# Fitting a minibinder to ureidoglycolate hydrolase

Let us begin with a phenylalanine. It sits on a strand of our target, ureidoglycolate hydrolase from Hyphomicrobiales, with a methionine and several acidic side chains nearby. Facing it is a helical minibinder of 80 residues. Nothing here is measured in a lab: structures and outcomes alike are computed predictions.

The target, possibly one domain of the enzyme: MTVSKAETLPNQVVTIEPLTAAAFASFGMVVAHASAARRHYFPEALEHSPEAAQASFWVSRVDAVTQLPLAVTMMERHPYTTQTFLPLRGGRYLAVVASSDQQGLPDLATARAFLVAGHQGLTYHRDVWHCGMTVLDAPSEFAVLMHKTGRDDDDVFLELPRPFSIEPPVVPDPGA

The starting binder: ESAEIRQLRQAAAAEDEDEIQERLKELMQNYPPGARELFRAYMRIKKSGLDDAERFRLLKAALKKHGPELEREIERREAS

Structure prediction before any mutation:
Amino acid sequence: MTVSKAETLPNQVVTIEPLTAAAFASFGMVVAHASAARRHYFPEALEHSPEAAQASFWVSRVDAVTQLPLAVTMMERHPYTTQTFLPLRGGRYLAVVASSDQQGLPDLATARAFLVAGHQGLTYHRDVWHCGMTVLDAPSEFAVLMHKTGRDDDDVFLELPRPFSIEPPVVPDPGA
Amino acid sequence: ESAEIRQLRQAAAAEDEDEIQERLKELMQNYPPGARELFRAYMRIKKSGLDDAERFRLLKAALKKHGPELEREIERREAS
Repeated sequence: MTVSKAETLPNQVVTIEPLTAAAFASFGMVVAHASAARRHYFPEALEHSPEAAQASFWVSRVDAVTQLPLAVTMMERHPYTTQTFLPLRGGRYLAVVASSDQQGLPDLATARAFLVAGHQGLTYHRDVWHCGMTVLDAPSEFAVLMHKTGRDDDDVFLELPRPFSIEPPVVPDPGA
Repeated sequence: ESAEIRQLRQAAAAEDEDEIQERLKELMQNYPPGARELFRAYMRIKKSGLDDAERFRLLKAALKKHGPELEREIERREAS
């Protein structure tokens, strides 16, 4: 297969949208307090397959601030575990996600990008296609929790055959 | 030599696979034309079934082979 640089097709555009629990529900949970009760429980946040018995908890540092637009060329999934990100330091970040098609590849028609406030965490459901941590305002740190089998497919990466572009929404003129 | 290549080389020398993976993900996000072949090599090595010593030997070889193109991409982007 050969793709000429002169024949580069336009990337599909995914516009960044606000994060809500309802909009994110098929991809994961927004980890922030939104209950009338003092405690807000996330009973599915630690779900994992039986073979992924090893809990793994660490803090990731993300030094590079992402500039938009972002060309997404690679996605990842974790077949055996949810994955939780809890911001410890930083600003806004993105959750870039897609559902699987019938062949288990990312269904790019479902691709979405959510703007996440720096005080909100996320948990991706088991096996959801997503991008790595993508920070917008400042170098950041996240506590990360997942379960692992120890096998090489705890992390599954896919290079996309055609990238898609993440872009901010266009701000309308105030007088329109 | 860019900081990105130096840090990746240091992670490879330390045989810190988690650090290598995280840095390659970041490089693929930020410099996809330059990082593509190195990332593909990493994925082949990850799936190879080879023992750790051989996998890290191949990773170091892949970095030597593909590092110059990635370095040129980083320099080109920083100069523009």

That phenylalanine is the target's Phe157, and the binder approaches it with helices 2 and 3. A script picks the swaps, all of them in the binder. We compare each candidate with the template, meaning the best design so far.

## R36M/R40A/K47H

We start on helix 3. Arg36 and Arg40 both form salt bridges with the target's Glu159, while Lys47 grazes its Asp152. Against the template, predicted binding comes out far worse. The model cannot place this candidate reliably, so we have no new contacts to read. Removing both positive partners of Glu159 is a plausible cause.

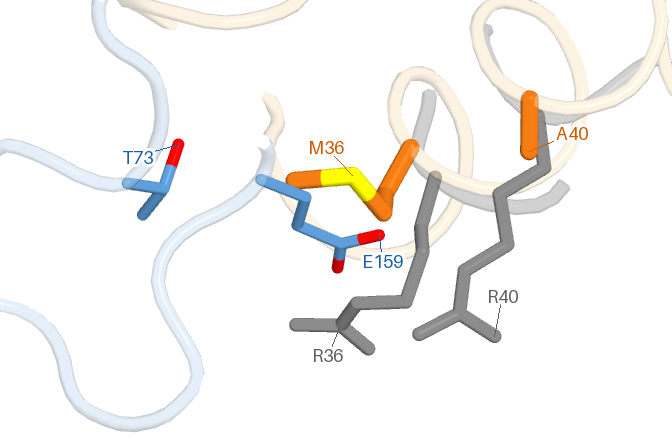
R36M and R40A, overlaid on the template's pose near target Thr73 and Glu159, with old side chains gray, new ones orange and target residues blue. Throughout, dashed lines are the polar contacts of just the one model drawn; a bond that most other predictions lack is treated as absent in the text.

## K25R/Q29M/F39L

Lys25, on helix 2, pairs with the target's Glu76 and lies against its Met74 and Phe157. Phe39, on helix 3, shares those two hydrophobic partners, and Gln29, on helix 2, skims target Leu70 and nearby loops. The binder carrying these swaps is predicted to underperform the template by a wide margin. No dependable pose emerges. A bulkier charged group and a missing ring may both disturb the fit around Phe157.

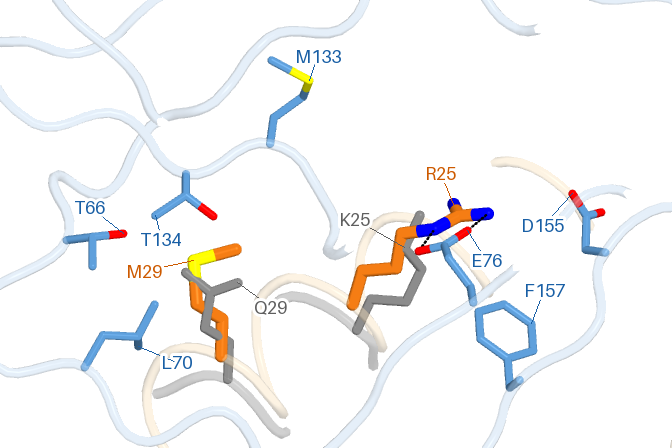
K25R and Q29M, with target residues including Leu70, Glu76 and Phe157.

## Q21Y/Q29S/K46Y

Besides the lightly engaged Gln29, two hydrogen-bonding residues change. Gln21, on helix 2, bonds to target Asp155 and rests on Phe157; Lys46, on helix 3, bonds to the backbone of target Asp152. Predicted binding is greatly diminished, and the placement is again uncertain. Perhaps two rigid tyrosines cannot stand in for flexible donors along this acidic loop.

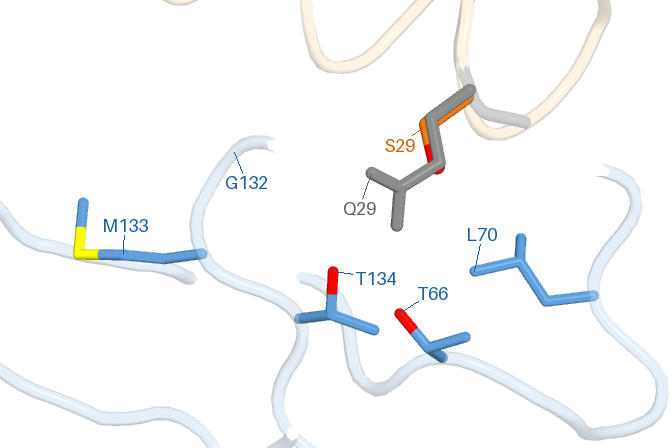
Q29S, overlaid on the template's pose near target Thr66, Leu70 and Gly132 to Thr134.

## Q21I/M43K

Now Gln21 changes together with Met43, a helix 3 residue that also leans on the target's Phe157. In the model, the pair appears to impair binding. Ile21 keeps the ring contact but cannot hydrogen-bond to target Asp155. Lys43 reaches the backbone of Phe157 and gives up the packing. Either loss could matter.

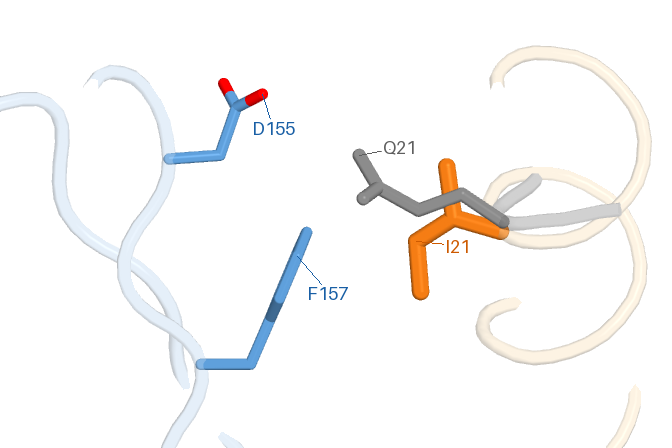
Q21I beside target Asp155 and Phe157.

## R23Y/M43R/P68R

Met43 again gives up its place on target Phe157, accompanied by Arg23 on helix 2 and Pro68 on helix 4, neither in steady contact with the target. The predicted direction for binding is downward. Arg43 both lies against Phe157 and bonds to its backbone, Tyr23 brushes target Arg61, and Arg68 finds no partner. The contacts do not explain the decline, though a charge at 43 may be unwelcome beside the ring.

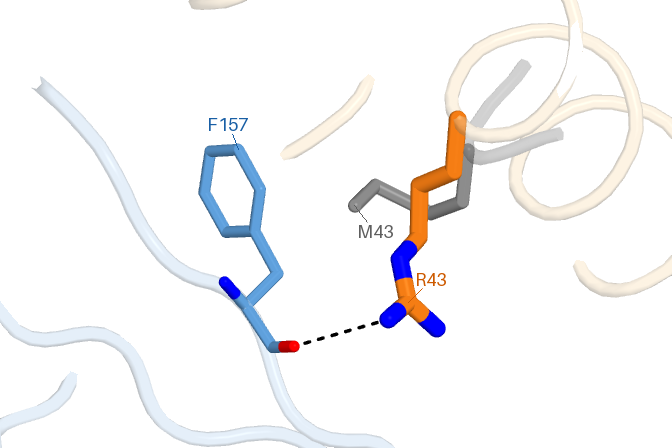
M43R beside target Phe157.

## M28L/P32L

Met28, on helix 2, rests against target Glu159, and Pro32, on helix 3, against target Thr73. Compared with the template, this candidate is predicted to bind worse. Leu32 still meets Thr73, but Leu28 makes only glancing contact with target Met74. Branched leucine may lack methionine's reach, and replacing the proline could alter how helix 3 begins.

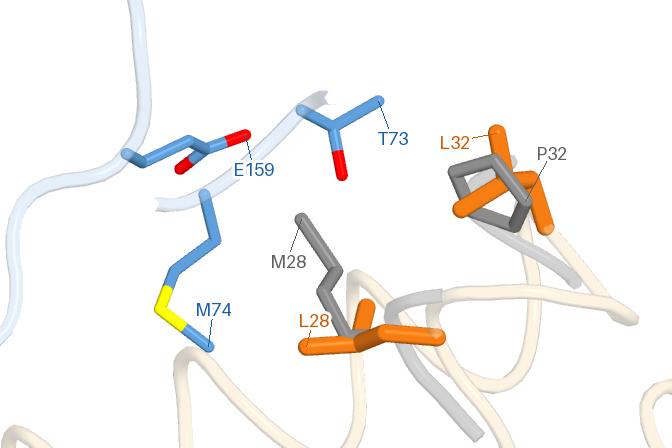
M28L and P32L with target Thr73, Met74 and Glu159.

## K25R/Q29D/R36K

Here Lys25 and Arg36, the partners of target Glu76 and Glu159, exchange residue types, and the loosely touching Gln29 becomes acidic. This binder falls far short of the template in predicted binding, and no convincing arrangement is found. Both positive charges survive, so their geometry may matter, or Asp29 may suit the nonpolar target Leu70 poorly.

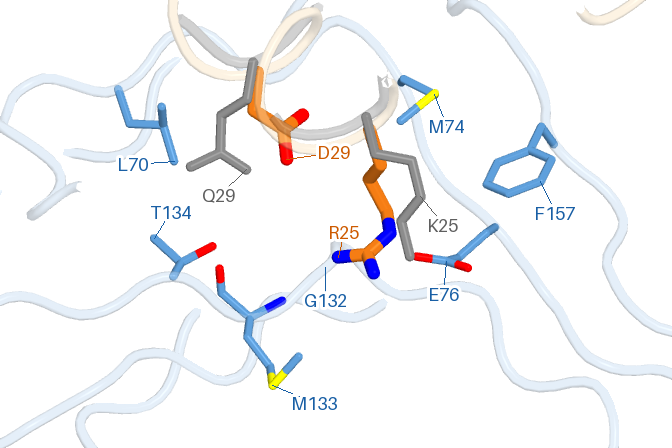
K25R and Q29D, with target residues including Leu70, Met74, Glu76 and Phe157.

## K25W/K47H

Consider Lys25 once more, with its salt bridge to target Glu76, alongside Lys47 at the fringe of target Asp152. Modelled binding is diminished. Trp25 spreads over the target's Met74, Met75, Glu76, Cys131, Gly132 and Phe157, while His47 has no steady contact. That broad coverage apparently fails to repay the lost charge pair and the loss of Arg36's packing on target Glu159.

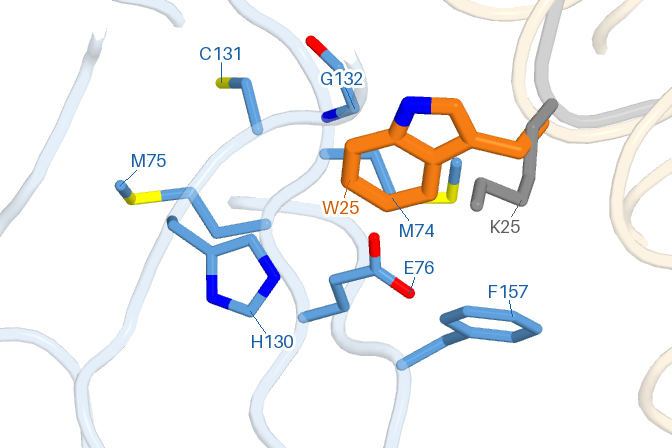
K25W among target residues including Met74, Glu76, Cys131 and Phe157.

## Q29I/K46R

Gln29 only skims the target around Leu70 and Gly132, and Lys46 both leans on target Asp152 and bonds to its backbone. These swaps appear to improve modelled binding, and the candidate becomes our template. Ile29 settles against Leu70 and Gly132, Arg46 keeps the backbone bond, and the binder's Glu26 now meets target Ala64. A nonpolar side chain filling a loose spot is an attractive explanation, but neither swap is tried alone.

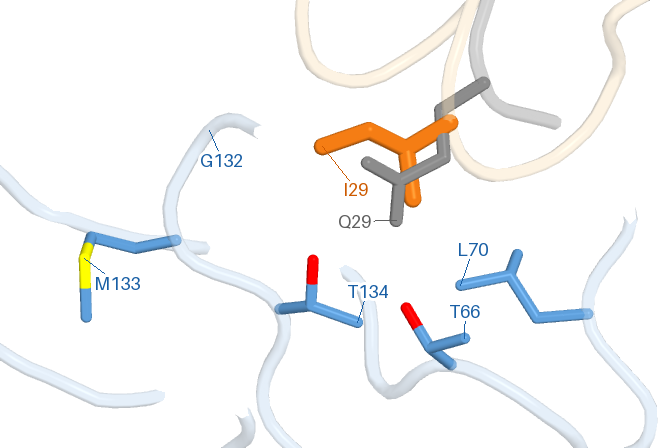
Q29I with target Thr66, Leu70 and Gly132 to Thr134.

## I29R/R40K

In the new template, Ile29 sits on target Leu70 and Gly132, and Arg40 still pairs with target Glu159. With these swaps, predicted binding heads steeply downward. Arg29 shifts to the target's Met133 backbone and Thr134, and Lys40 hardly reaches Glu159. The binder's Arg23 and Glu26 also let go of target Asp63. A new salt bridge from Arg46 to target Asp155 seemingly cannot offset the lost packing and charge pairs.

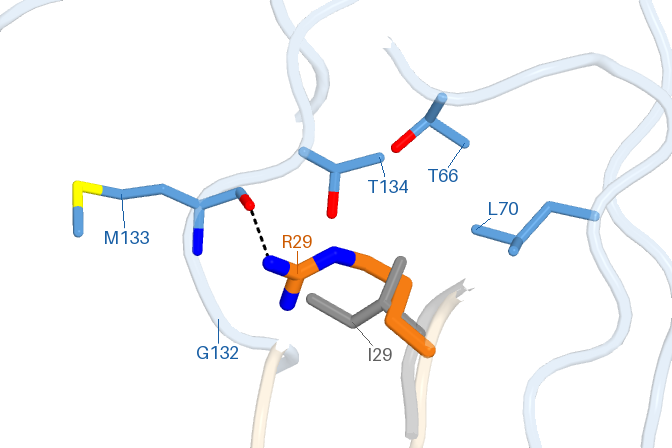
I29R with target Leu70, Gly132, Met133 and Thr134.

## R23K/R46W

Arg23 now has a salt bridge to target Asp63, and Arg46 bonds to the backbone of target Asp152. Set beside the template, the candidate is worse in predicted binding. Lys23 preserves its bridge, whereas Trp46 merely brushes Asp152. That points toward position 46, where a flexible, positive donor probably suits the acidic loop better than a ring.

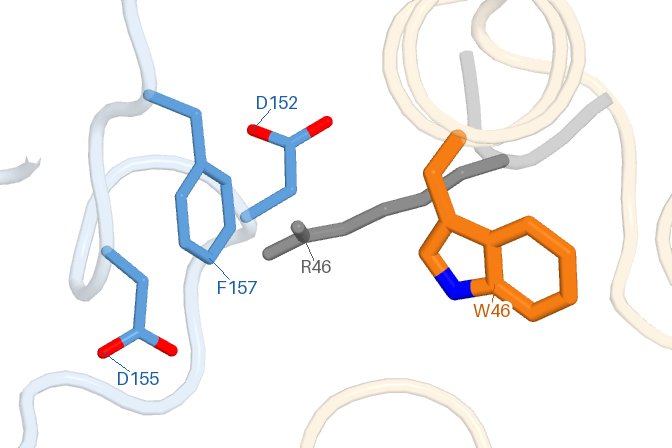
R46W near target Asp152, Asp155 and Phe157.

## K25F/F39L/R40Q

These swaps replace Lys25 and Arg40, which bridge to target Glu76 and Glu159, and Phe39, which covers target Met74 and Phe157. The resulting binder is expected to perform far below the template. Phe25 touches both Met74 and Phe157, but Leu39 keeps only Met74, Gln40 scarcely meets Glu159, and the binder's Met28 comes off Met74. Losing both salt bridges probably outweighs the new aromatic contact.

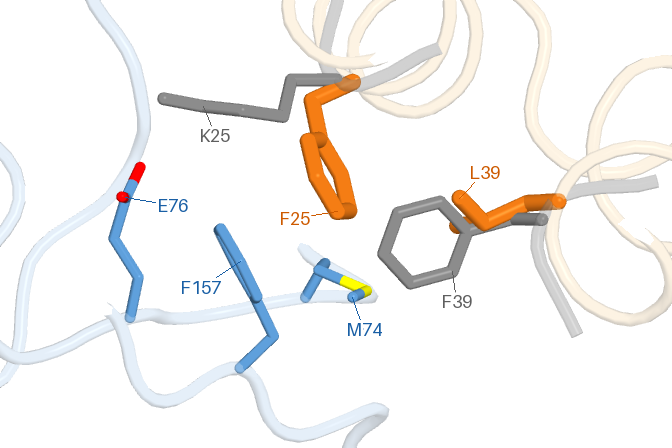
K25F and F39L with target Met74, Glu76 and Phe157.

## R23Y/E26L/I29L

All three positions lie on helix 2. Arg23 pairs with target Asp63, and Ile29 rests on target Leu70 and Gly132. Glu26 bonds to the target backbone at Asp63 and Ala64, bringing its negative charge close to that aspartate. Predicted binding is essentially unaffected, so we keep the template. Tyr23 disengages, Leu26 lies on Ala64, and Leu29 meets target Leu70 and Thr134. Relief of the repulsion may balance the lost polar bonds, with leucine serving much as isoleucine does.

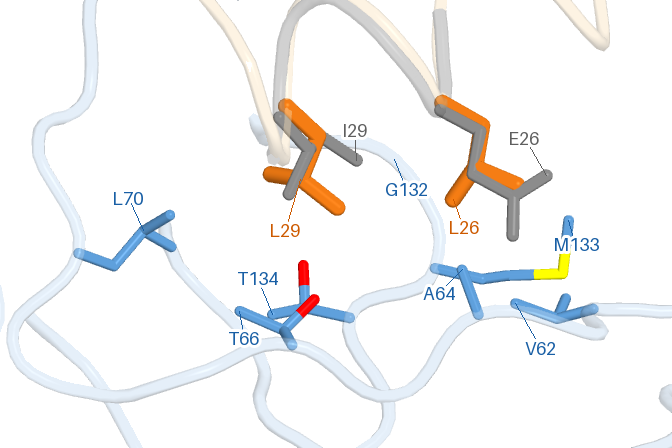
I29L and E26L, with target residues including Ala64, Leu70 and Thr134.

## R40E/R46Q

Arg40 holds target Glu159 through a salt bridge, and Arg46 holds the backbone of target Asp152 through a hydrogen bond. Replacing them appears to impair modelled binding severely. Glu40 presses a negative charge against Glu159, and Gln46 keeps only faint contact with Asp152. Repulsion in place of attraction is the likely main cost.

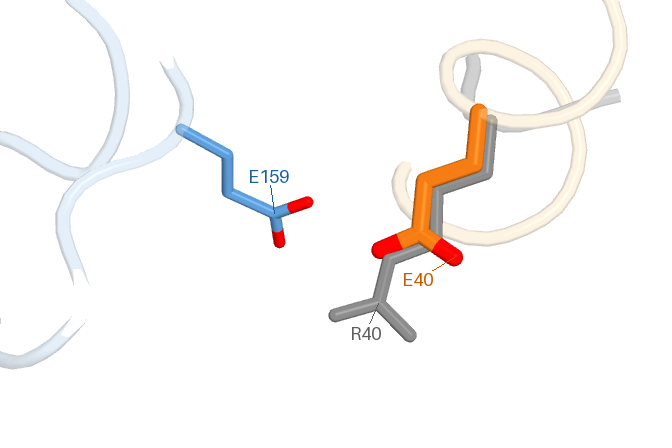
R40E beside target Glu159.

## E26Q/M43L/K64R

Glu26 bonds to the target backbone close to the like charge of Asp63, Met43 rests on target Phe157, and the binder's Lys64, on helix 4, has no steady contact. The direction of predicted binding is upward, and this candidate becomes the template. Gln26 now bonds to the backbone of target Met133, Leu43 stays on Phe157, and Arg64 remains unengaged. Removing the repulsion while keeping a hydrogen bond may help, although the credit cannot be divided. Notice that Arg23 loses its bridge to Asp63, which suggests that bridge is dispensable.

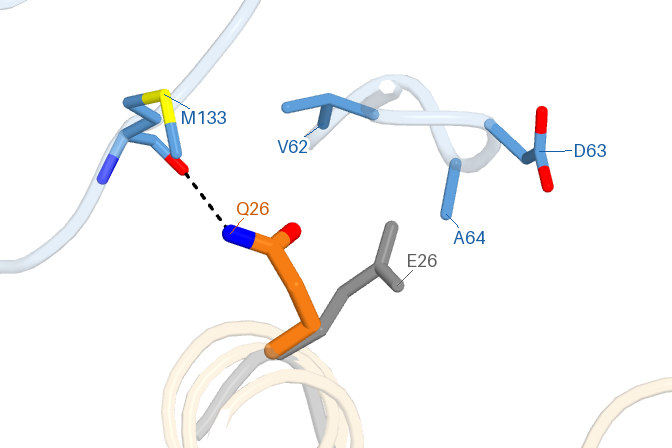
E26Q with target Val62, Asp63, Ala64 and Met133.

## The design we arrive at

The best design carries E26Q/Q29I/M43L/K46R/K64R. It is predicted to bind far better than the starting binder, with a confidently modelled interface.

Its sequence: ESAEIRQLRQAAAAEDEDEIQERLKQLMINYPPGARELFRAYLRIRKSGLDDAERFRLLKAALRKHGPELEREIERREAS

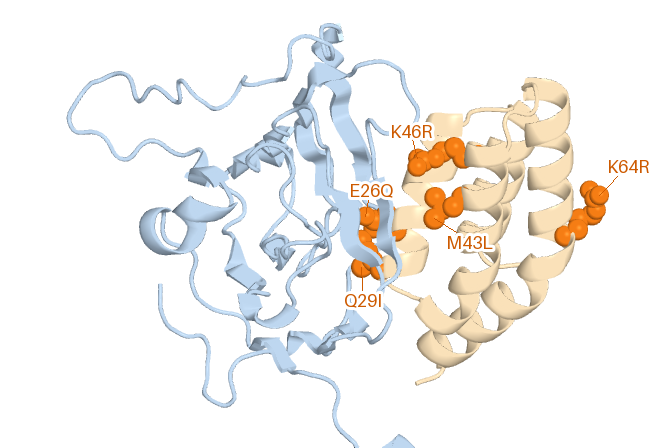
The whole final complex, with the target pale blue, the binder pale orange and the side chains that differ from the start as orange spheres.

## What this target wants

Because the swaps come in groups, our lessons about single positions are inferences. The predictions favor a nonpolar center over the target's Phe157 and Met74, supplied by the binder's Phe39, Met28 and a leucine or methionine at 43. Nearby, they favor isoleucine or leucine at binder position 29, facing target Leu70 and Gly132, and keeping Pro32 against target Thr73.

Around that center, they favor specific polar partners: Lys25 for target Glu76, Arg36 and Arg40 for target Glu159, and Gln21 for target Asp155. Every candidate that replaces Arg40, even with lysine, is predicted to be far worse. Binder position 46 seems to need a long, positive donor, and in the final model its arginine bonds to the Asp155 backbone and lies against Phe157. At 26, neutral glutamine offers a hydrogen bond without repelling target Asp63.

The predictions argue against acids facing the target's acids, charges at binder positions 29 and 43, and aromatic rings in place of the polar side chains at 21, 25 and 46. On this surface, they favor adding nonpolar contact while leaving the salt bridges to target Glu76 and Glu159 intact.